The surface that this binder covered, on a thioesterase domain-containing protein from Pseudomonadota, ran along the exposed edge of a β-strand and across the largely hydrophobic helix beside it, with the N-terminal helix on the other flank. The binder, a 91-residue minibinder, paired one of its own strands with that edge and laid a helix against the hydrophobic face.

Target sequence: MQSPSREATLAQWIAQEQAMRERLASPGSLSLAEVSALSPAEFFDGIGNGELPSPPIGTLLDFIPIEWSAGHFVFQGTPDSRHYNPLGSVHGGYAATLLDSCMGCAIHTRLNKGQG

Starting binder sequence: MARRRRRRSAVLRVRPLNPDDDKPQFAIEFSTNSSDKEEISKVALFAFRAAMRELREAARNGGGDDAEIEIAIPFEDDEELEELLRELEAE

Predicted starting complex, target first:
Amino acid sequence: MQSPSREATLAQWIAQEQAMRERLASPGSLSLAEVSALSPAEFFDGIGNGELPSPPIGTLLDFIPIEWSAGHFVFQGTPDSRHYNPLGSVHGGYAATLLDSCMGCAIHTRLNKGQG
Amino acid sequence: MARRRRRRSAVLRVRPLNPDDDKPQFAIEFSTNSSDKEEISKVALFAFRAAMRELREAARNGGGDDAEIEIAIPFEDDEELEELLRELEAE
Repeated sequence: MQSPSREATLAQWIAQEQAMRERLASPGSLSLAEVSALSPAEFFDGIGNGELPSPPIGTLLDFIPIEWSAGHFVFQGTPDSRHYNPLGSVHGGYAATLLDSCMGCAIHTRLNKGQG
Repeated sequence: MARRRRRRSAVLRVRPLNPDDDKPQFAIEFSTNSSDKEEISKVALFAFRAAMRELREAARNGGGDDAEIEIAIPFEDDEELEELLRELEAE
């Protein structure tokens, strides 16, 4: 089976945004012990299904998880005027935060249960 | 069947979404076929630094909001990743 085209993949992620926003729970944090008690699949599926709290920074910056599997993670960001510099462009720190979050989550997908 | 070594790689992508919309949206994707946590941490660090460099360059040229970036990193081993990190920091 051929992989979807780039445009089809991007369209899929756009469509998934609305569904994900409806499922995500209120923001909150888990302790290291609580995270370590879950496999990566349990942890990210729990966030995506609304069974675990969403990461608070994602609420502040308006970015959401879209897709994940072992060694793979996608975030989608939707910045608005609250995230602009004084000249009306998206602040560079917005992108840096999403990059950091995406890569940290991708690393997490390769952890064993009990490693956090 | 011949035994084939799986090449390792990582890709970081920053992709604009809805480019005709009046609101910026974008997706950030990271993917790797490595299963070694230390390798993943190193290649992710390299990808992050390279992507931030490209984003800063795009911002200086006035195009940061619609920048499309792909950092594709084939690698063989940990030593190669360490060399890539040293070279990037020397820039």

Every structure and every judgment of binding here came from prediction, and none from measurement. A script chose the changes, and each mutant was built on and compared with the incumbent, the best design up to that point.

With Asn18Asp + Phe30Leu installed, the binder was predicted to be greatly inferior. Binder Phe30 had paired its backbone with target Phe73 and rested its ring on target Met103 and Ala106, while Asn18 only grazed the target. The mutant could not be placed reliably. Losing the ring was a plausible cause, though the new charge could also have mattered.

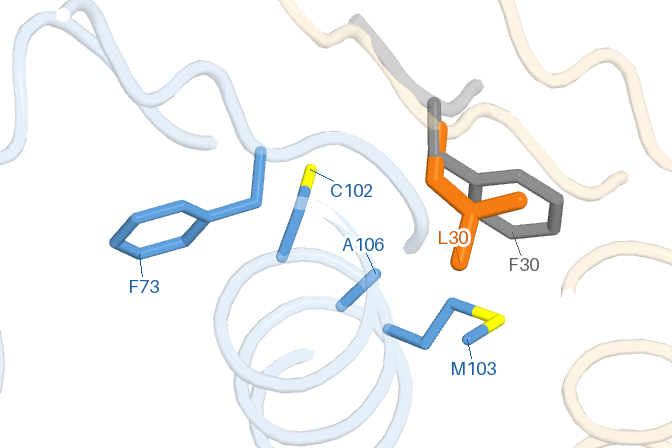
Phe30Leu beside target Phe73, Cys102, Met103 and Ala106, with the old side chain gray, the new one orange and target residues blue. Only one of the repeated predictions is pictured each time, with dashes for its possible hydrogen bonds; the text follows the consensus of the predictions, so the two can differ.

After Asn33Tyr, the binder was expected to hold the target far more loosely than the incumbent did. Binder Asn33, in the loop after the pairing strand, had only brushed target Arg110, yet the mutant had no dependable placement. That slight contact did not explain the loss.

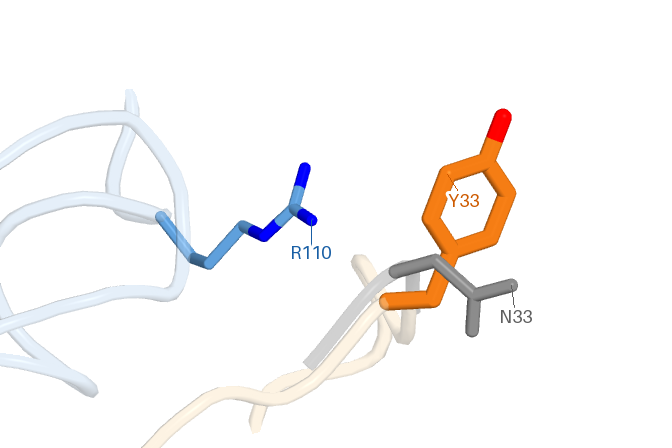
Asn33Tyr near target Arg110.

For Gln25Glu + Leu55Phe, the computed verdict was strongly unfavorable. Binder Gln25 had hydrogen-bonded to target Glu17 and Thr78, and Leu55 lay just within reach of target Ala95 and Leu99. No trustworthy complex emerged. A carboxylate facing target Glu17 may have been repelled, but the bulkier helix residue could not be excluded.

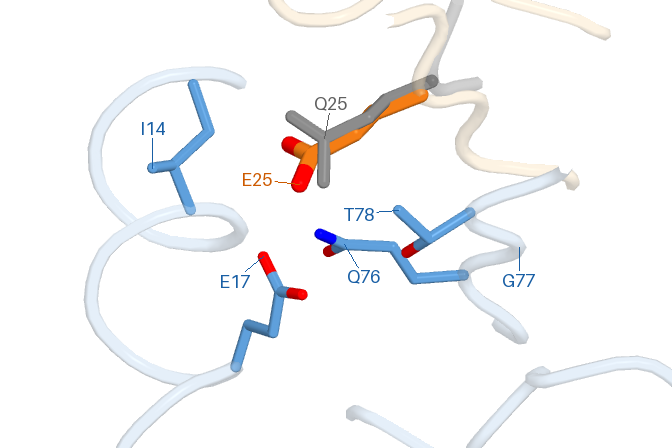
Gln25Glu among target Ile14, Glu17, Gln76, Gly77 and Thr78.

The prediction was that Lys23Arg + Ile28Val strengthened binding. Binder Lys23 had only skimmed a target loop, whereas Arg23 lay against target Thr78 and formed a salt bridge with target Asp62. Val28, on the pairing strand, kept isoleucine's backbone bond to target Phe75 and its contacts with target Leu98, Leu99 and Cys102. The visible gain was at the arginine, though neither change was tested alone. This mutant became the incumbent.

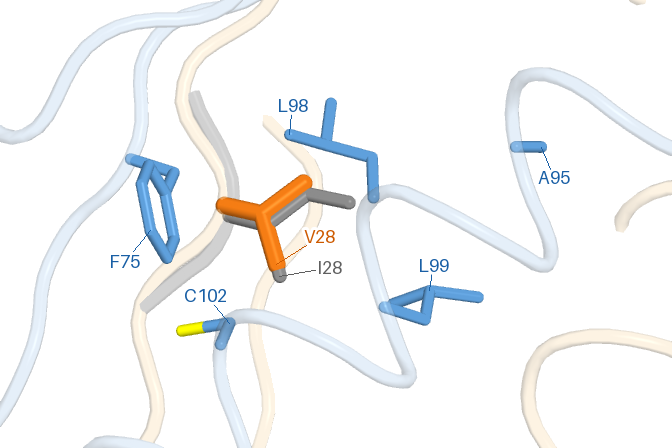
Ile28Val beside target Phe75, Ala95, Leu98, Leu99 and Cys102.

Carrying Phe26Arg, the binder was modelled as a much poorer partner. Binder Phe26 had paired its backbone with target Gly77 and leaned on target Pro79, and with arginine there the binding mode became uncertain. An aromatic ring sits well against proline, and a flexible, charged side chain probably could not replace it.

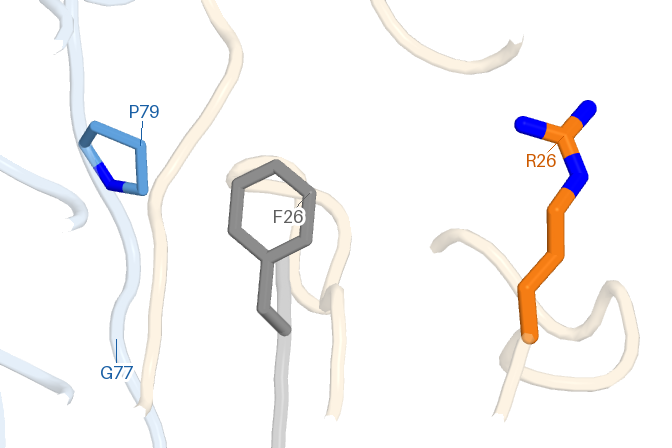
Phe26Arg, laid onto the earlier design's pose, near target Gly77 and Pro79.

After Ala27Arg, the predicted grip was tighter than the incumbent's. Binder Ala27 had touched only target Trp13. Arginine kept that contact, reached target Ile66 and Gln76, and hydrogen-bonded to target Gln16 and Gln76. Nearby, binder Arg15 shifted from target Arg6 and Leu10 to Trp13. A long side chain with a polar tip apparently suited this partly polar face of the sheet, and the change was carried forward.

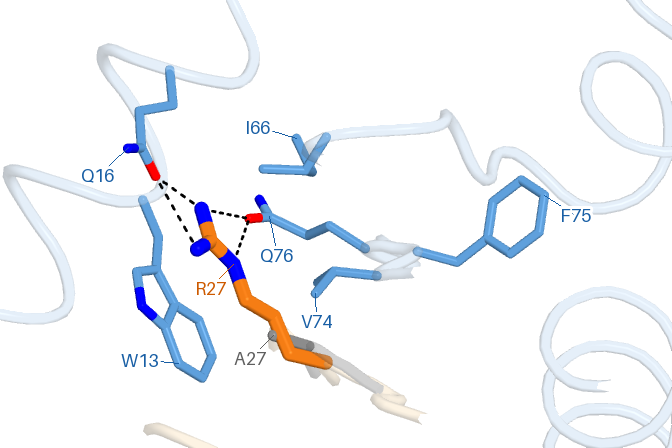
Ala27Arg among target Trp13, Gln16, Ile66, Val74, Phe75 and Gln76.

Turning to Val28Ile + Ile40Phe, the modelled verdict was heavily negative. Binder Ile28 made the same contacts as valine. On the binder's helix, Phe40 kept target Ile107 and Arg110 and added Gly71 and Ala106, so touching more residues did not mean a better fit. The ring may have crowded this corner, although the return to isoleucine could also have cost something.

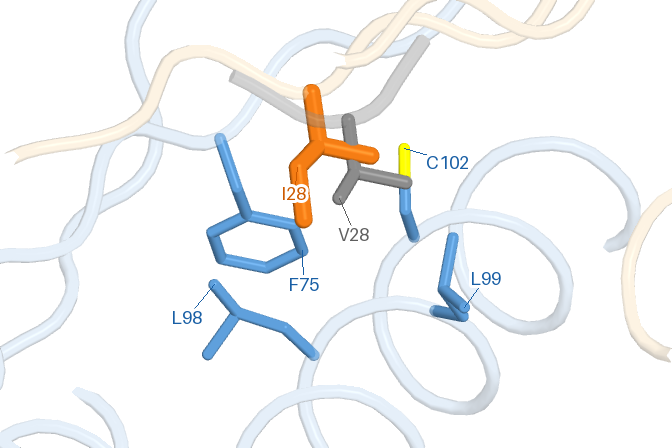
Val28Ile beside target Phe75, Leu98, Leu99 and Cys102.

Arg15Val + Arg27Tyr + Phe30Trp + Ser35Phe was expected to weaken binding severely. The set removed both binder arginines lying against target Trp13, along with Arg27's hydrogen bonds, enlarged the ring facing target Met103 and Ala106, and added bulk near target Arg110. No convincing arrangement was found, and no single change could be blamed.

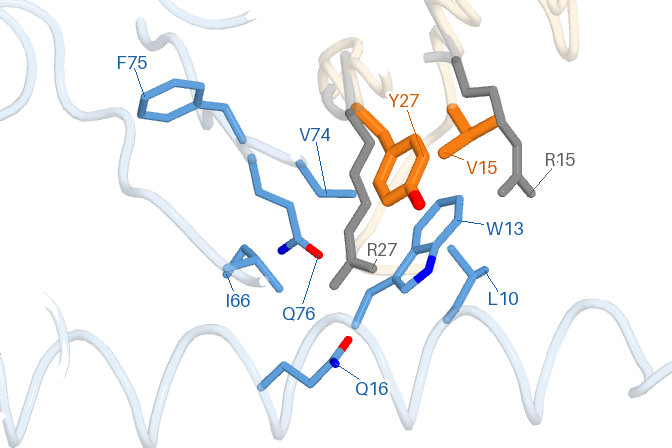
Arg27Tyr and Arg15Val with target Leu10, Trp13, Gln16, Ile66, Val74, Phe75 and Gln76.

With Arg23Lys + Glu29Lys + Phe30Tyr + Ala44Glu in place, the binder was predicted to be far inferior. In the incumbent, binder Arg23 now formed its salt bridge with target Glu17, Glu29 lay over target His72 and Val74, and both Phe30 and Ala44 touched target Met103. The mutant lacked a credible position. Bringing a hydroxyl and a carboxylate to a hydrophobic patch was one likely problem, since burying polar groups without partners is costly.

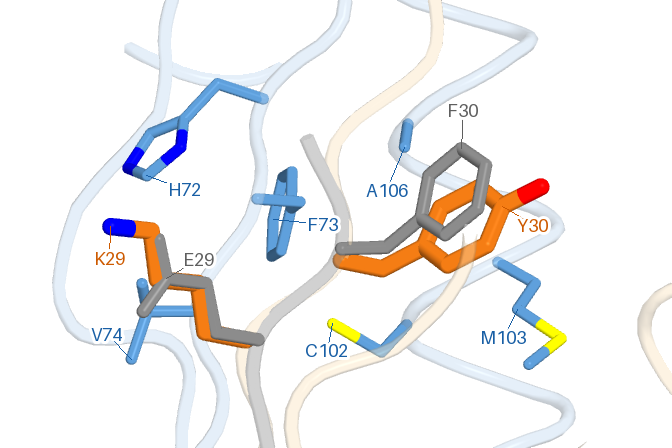
Phe30Tyr and Glu29Lys with target His72, Phe73, Val74, Cys102, Met103 and Ala106.

After Leu12Ile + Glu29Tyr, the binder was computed to hold on about as tightly as the incumbent. Binder Ile12 kept target Leu99 and added Met103, while Tyr29 kept target Val74 but lost His72. Either both changes were tolerated or their effects cancelled, and the incumbent stayed.

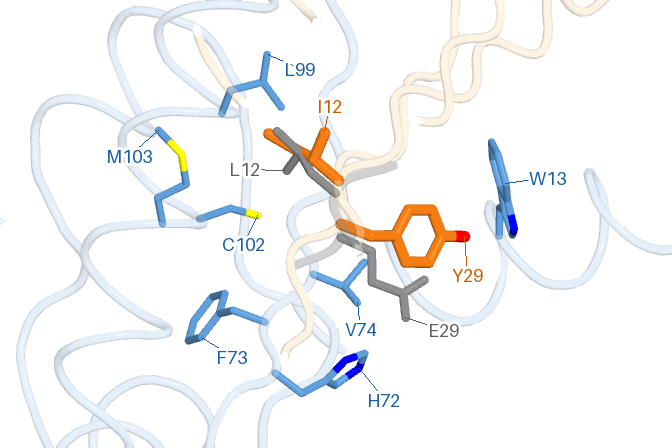
Glu29Tyr and Leu12Ile with target Trp13, His72, Phe73, Val74, Leu99, Cys102 and Met103.

For Phe48Tyr + Ala51Glu, the predicted verdict was sharply unfavorable. Binder Phe48 had covered target Ala96, Leu99 and Met103, with Ala51 at the fringe of target Leu99. The model could not settle on a complex. Both changes made the binder's helix more polar where it met a greasy surface, which probably explained the result.

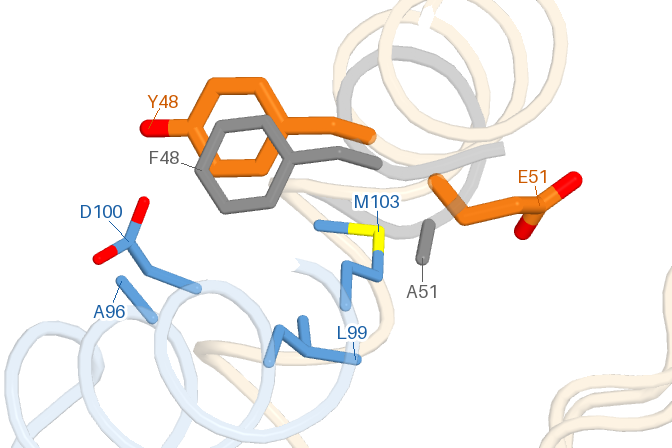
Phe48Tyr and Ala51Glu, laid onto the earlier design's pose, near target Ala96, Leu99, Asp100 and Met103.

The expectation was that Glu29Tyr + Phe30Trp greatly weakened binding. Binder Tyr29 again touched only target Val74. Trp30 kept the backbone bond to target Phe73, but its ring left target Met103 and Ala106 for Phe73 and Cys102. Because Tyr29 had already appeared in a neutral mutant, the tryptophan was the likelier cause, perhaps too large for phenylalanine's place.

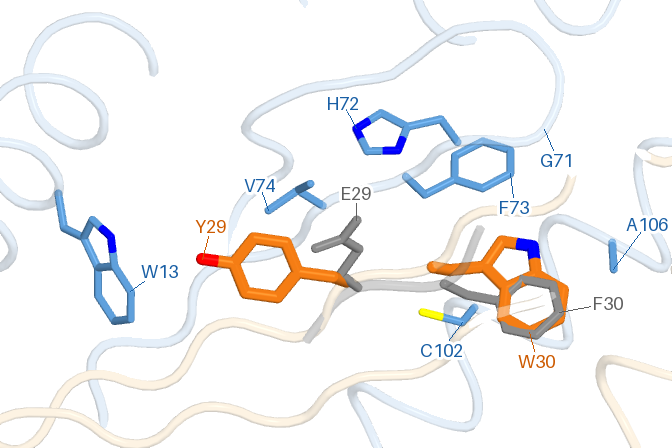
Phe30Trp and Glu29Tyr with target Trp13, Gly71, His72, Phe73, Val74, Cys102 and Ala106.

With Thr32Ile + Ser35Thr installed, the binder was predicted to be inferior. At the end of the pairing strand, binder Ile32 kept threonine's backbone bond and contact with target Gly71 and added a backbone hydrogen bond to target Arg110. Thr35, like serine, scarcely reached that arginine. These contacts offered no explanation for the decline.

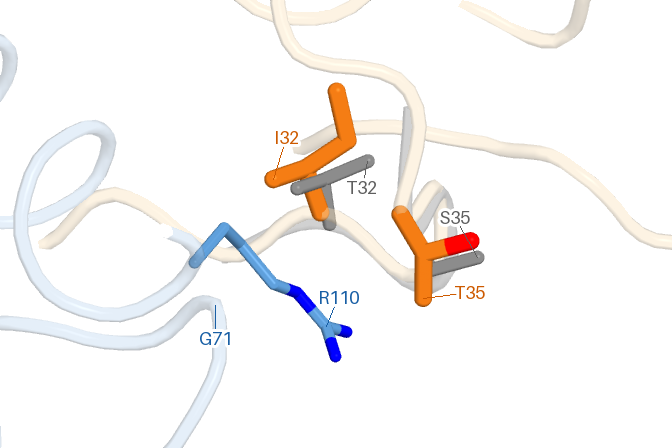
Thr32Ile and Ser35Thr near target Gly71 and Arg110.

After Gln25Glu + Phe48Ala, the modelled hold was looser than the incumbent's. Binder Glu25 kept target Thr78, lost Trp13, and sat close to the like charge of target Glu17. Ala48 gave up the ring's coverage of target Ala96 and Met103 and hardly reached Leu99. Repulsion and lost hydrophobic burial could each have contributed.

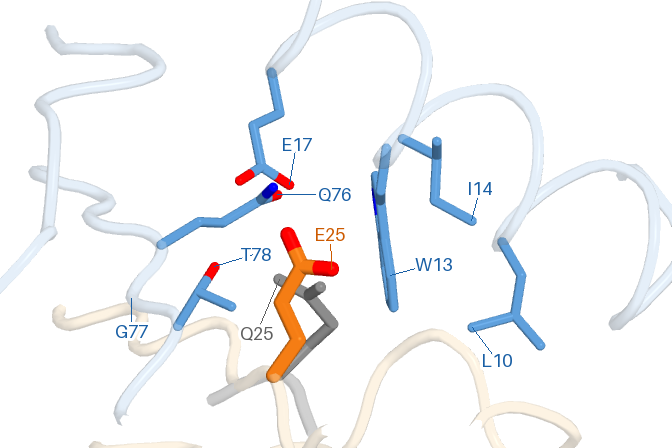
Gln25Glu among target Leu10, Trp13, Ile14, Glu17, Gln76, Gly77 and Thr78.

Looking at Ser35Arg, the computed verdict was neutral. Binder Ser35 had made only glancing contact with target Arg110, and arginine brought a like charge close to it. A long side chain in a loop at the rim can probably remain well hydrated, softening any repulsion. The change was not kept.

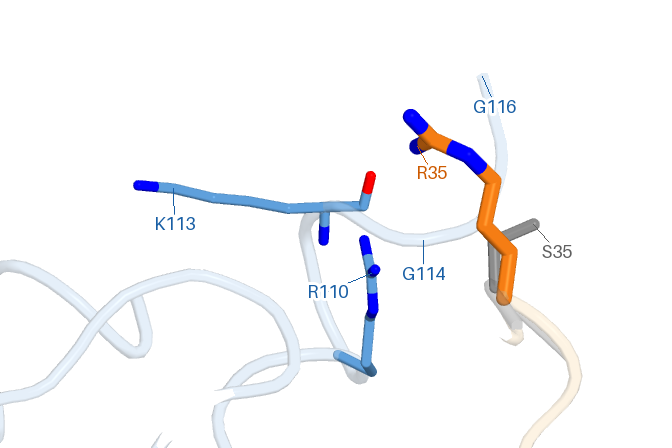
Ser35Arg near target Arg110, Lys113, Gly114 and Gly116.

Lys37Arg was predicted to leave binding essentially unchanged. Near the start of the binder's helix, both side chains rested against target Leu111. Each offers a long aliphatic stem with a positive tip, so the exchange presumably altered little, and lysine stayed.

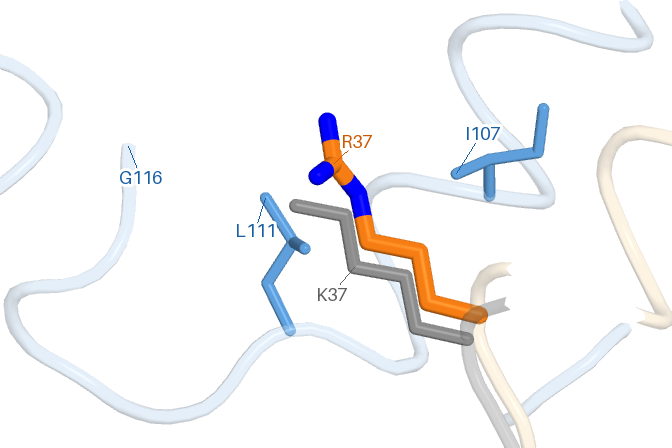
Lys37Arg near target Ile107, Leu111 and Gly116.

Bearing Arg23Tyr + Glu29Asp + Phe30Tyr + Lys37Ala, the binder was expected to be much inferior. Binder Tyr23 exchanged the salt bridge with target Glu17 for a hydrogen bond and touched target Ile14 instead of Thr78. Asp29 lost target His72, and Ala37 lost target Leu111. Tyr30 kept phenylalanine's contacts but carried a hydroxyl into hydrophobic surroundings. Several small penalties may have added up.

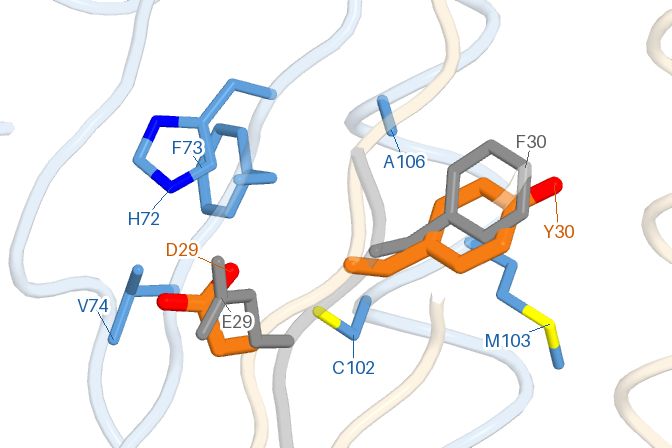
Phe30Tyr and Glu29Asp with target His72, Phe73, Val74, Cys102, Met103 and Ala106.

After Asp22Gly + Pro24His + Gln25Leu + Val28Tyr, the binder was predicted to hold on more tightly than the incumbent. Binder position 22 made no lasting contact before or after. Where proline had only skirted the target, His24 nestled against target Pro79, Tyr84 and Val90 and hydrogen-bonded to Tyr84. Leu25 kept target Trp13 and traded Thr78 for Gln76. Tyr28 preserved the backbone bond to target Phe75 and the contacts with Leu98 and Leu99, giving up Cys102 while reaching target Tyr94 and Ala95. Both new rings plausibly filled unused space, but the credit belonged to the set, which was kept.

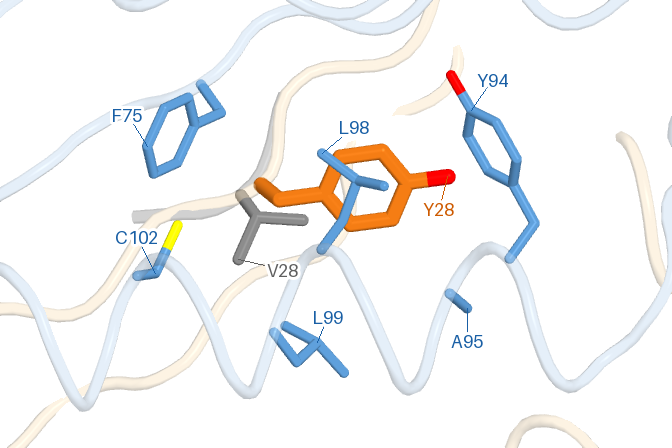
Val28Tyr beside target Phe75, Tyr94, Ala95, Leu98, Leu99 and Cys102.

That mutant was the best design overall, with a confidently modelled interface and far better predicted binding than the start. It differed from the starting binder by Asp22Gly + Lys23Arg + Pro24His + Gln25Leu + Ala27Arg + Ile28Tyr.

Final binder sequence: MARRRRRRSAVLRVRPLNPDDGRHLFRYEFSTNSSDKEEISKVALFAFRAAMRELREAARNGGGDDAEIEIAIPFEDDEELEELLRELEAE

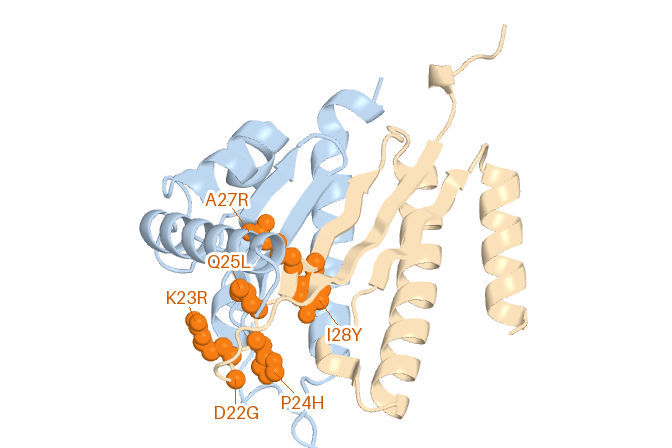
The whole final complex, with the target pale blue, the binder pale orange and the side chains that differ from the start as orange spheres.

The predictions favored a binder that extended the target's sheet, with binder positions 26, 28, 30 and 32 bonded through the backbone to target Gly77, Phe75, Phe73 and Gly71. They favored phenylalanine at 26 against target Pro79, and at 30 against target Met103 and Ala106, where every mutant carrying leucine, tyrosine or tryptophan fared much worse, always alongside other changes. Position 28 accepted aliphatic or aromatic side chains over target Leu98 and Leu99, with tyrosine in the best design. The binder's helix did best with nonpolar Ile40, Ala44 and Phe48 covering the target's helix.

On the sheet's other face, the predictions favored binder Arg27, the one gain traced to a single change, lying against target Trp13 and hydrogen-bonding to target Gln16 and Gln76. Binder Arg23, His24 and Leu25 were favored as parts of combinations, while positions 35 and 37 tolerated arginine without benefit. The computed results argued against an acid at 25 near target Glu17, arginine at 26, tyrosine at 33 and polar groups against target Leu99 and Met103, and less directly against extra bulk at 30 or 40 and the loss of the ring at 48.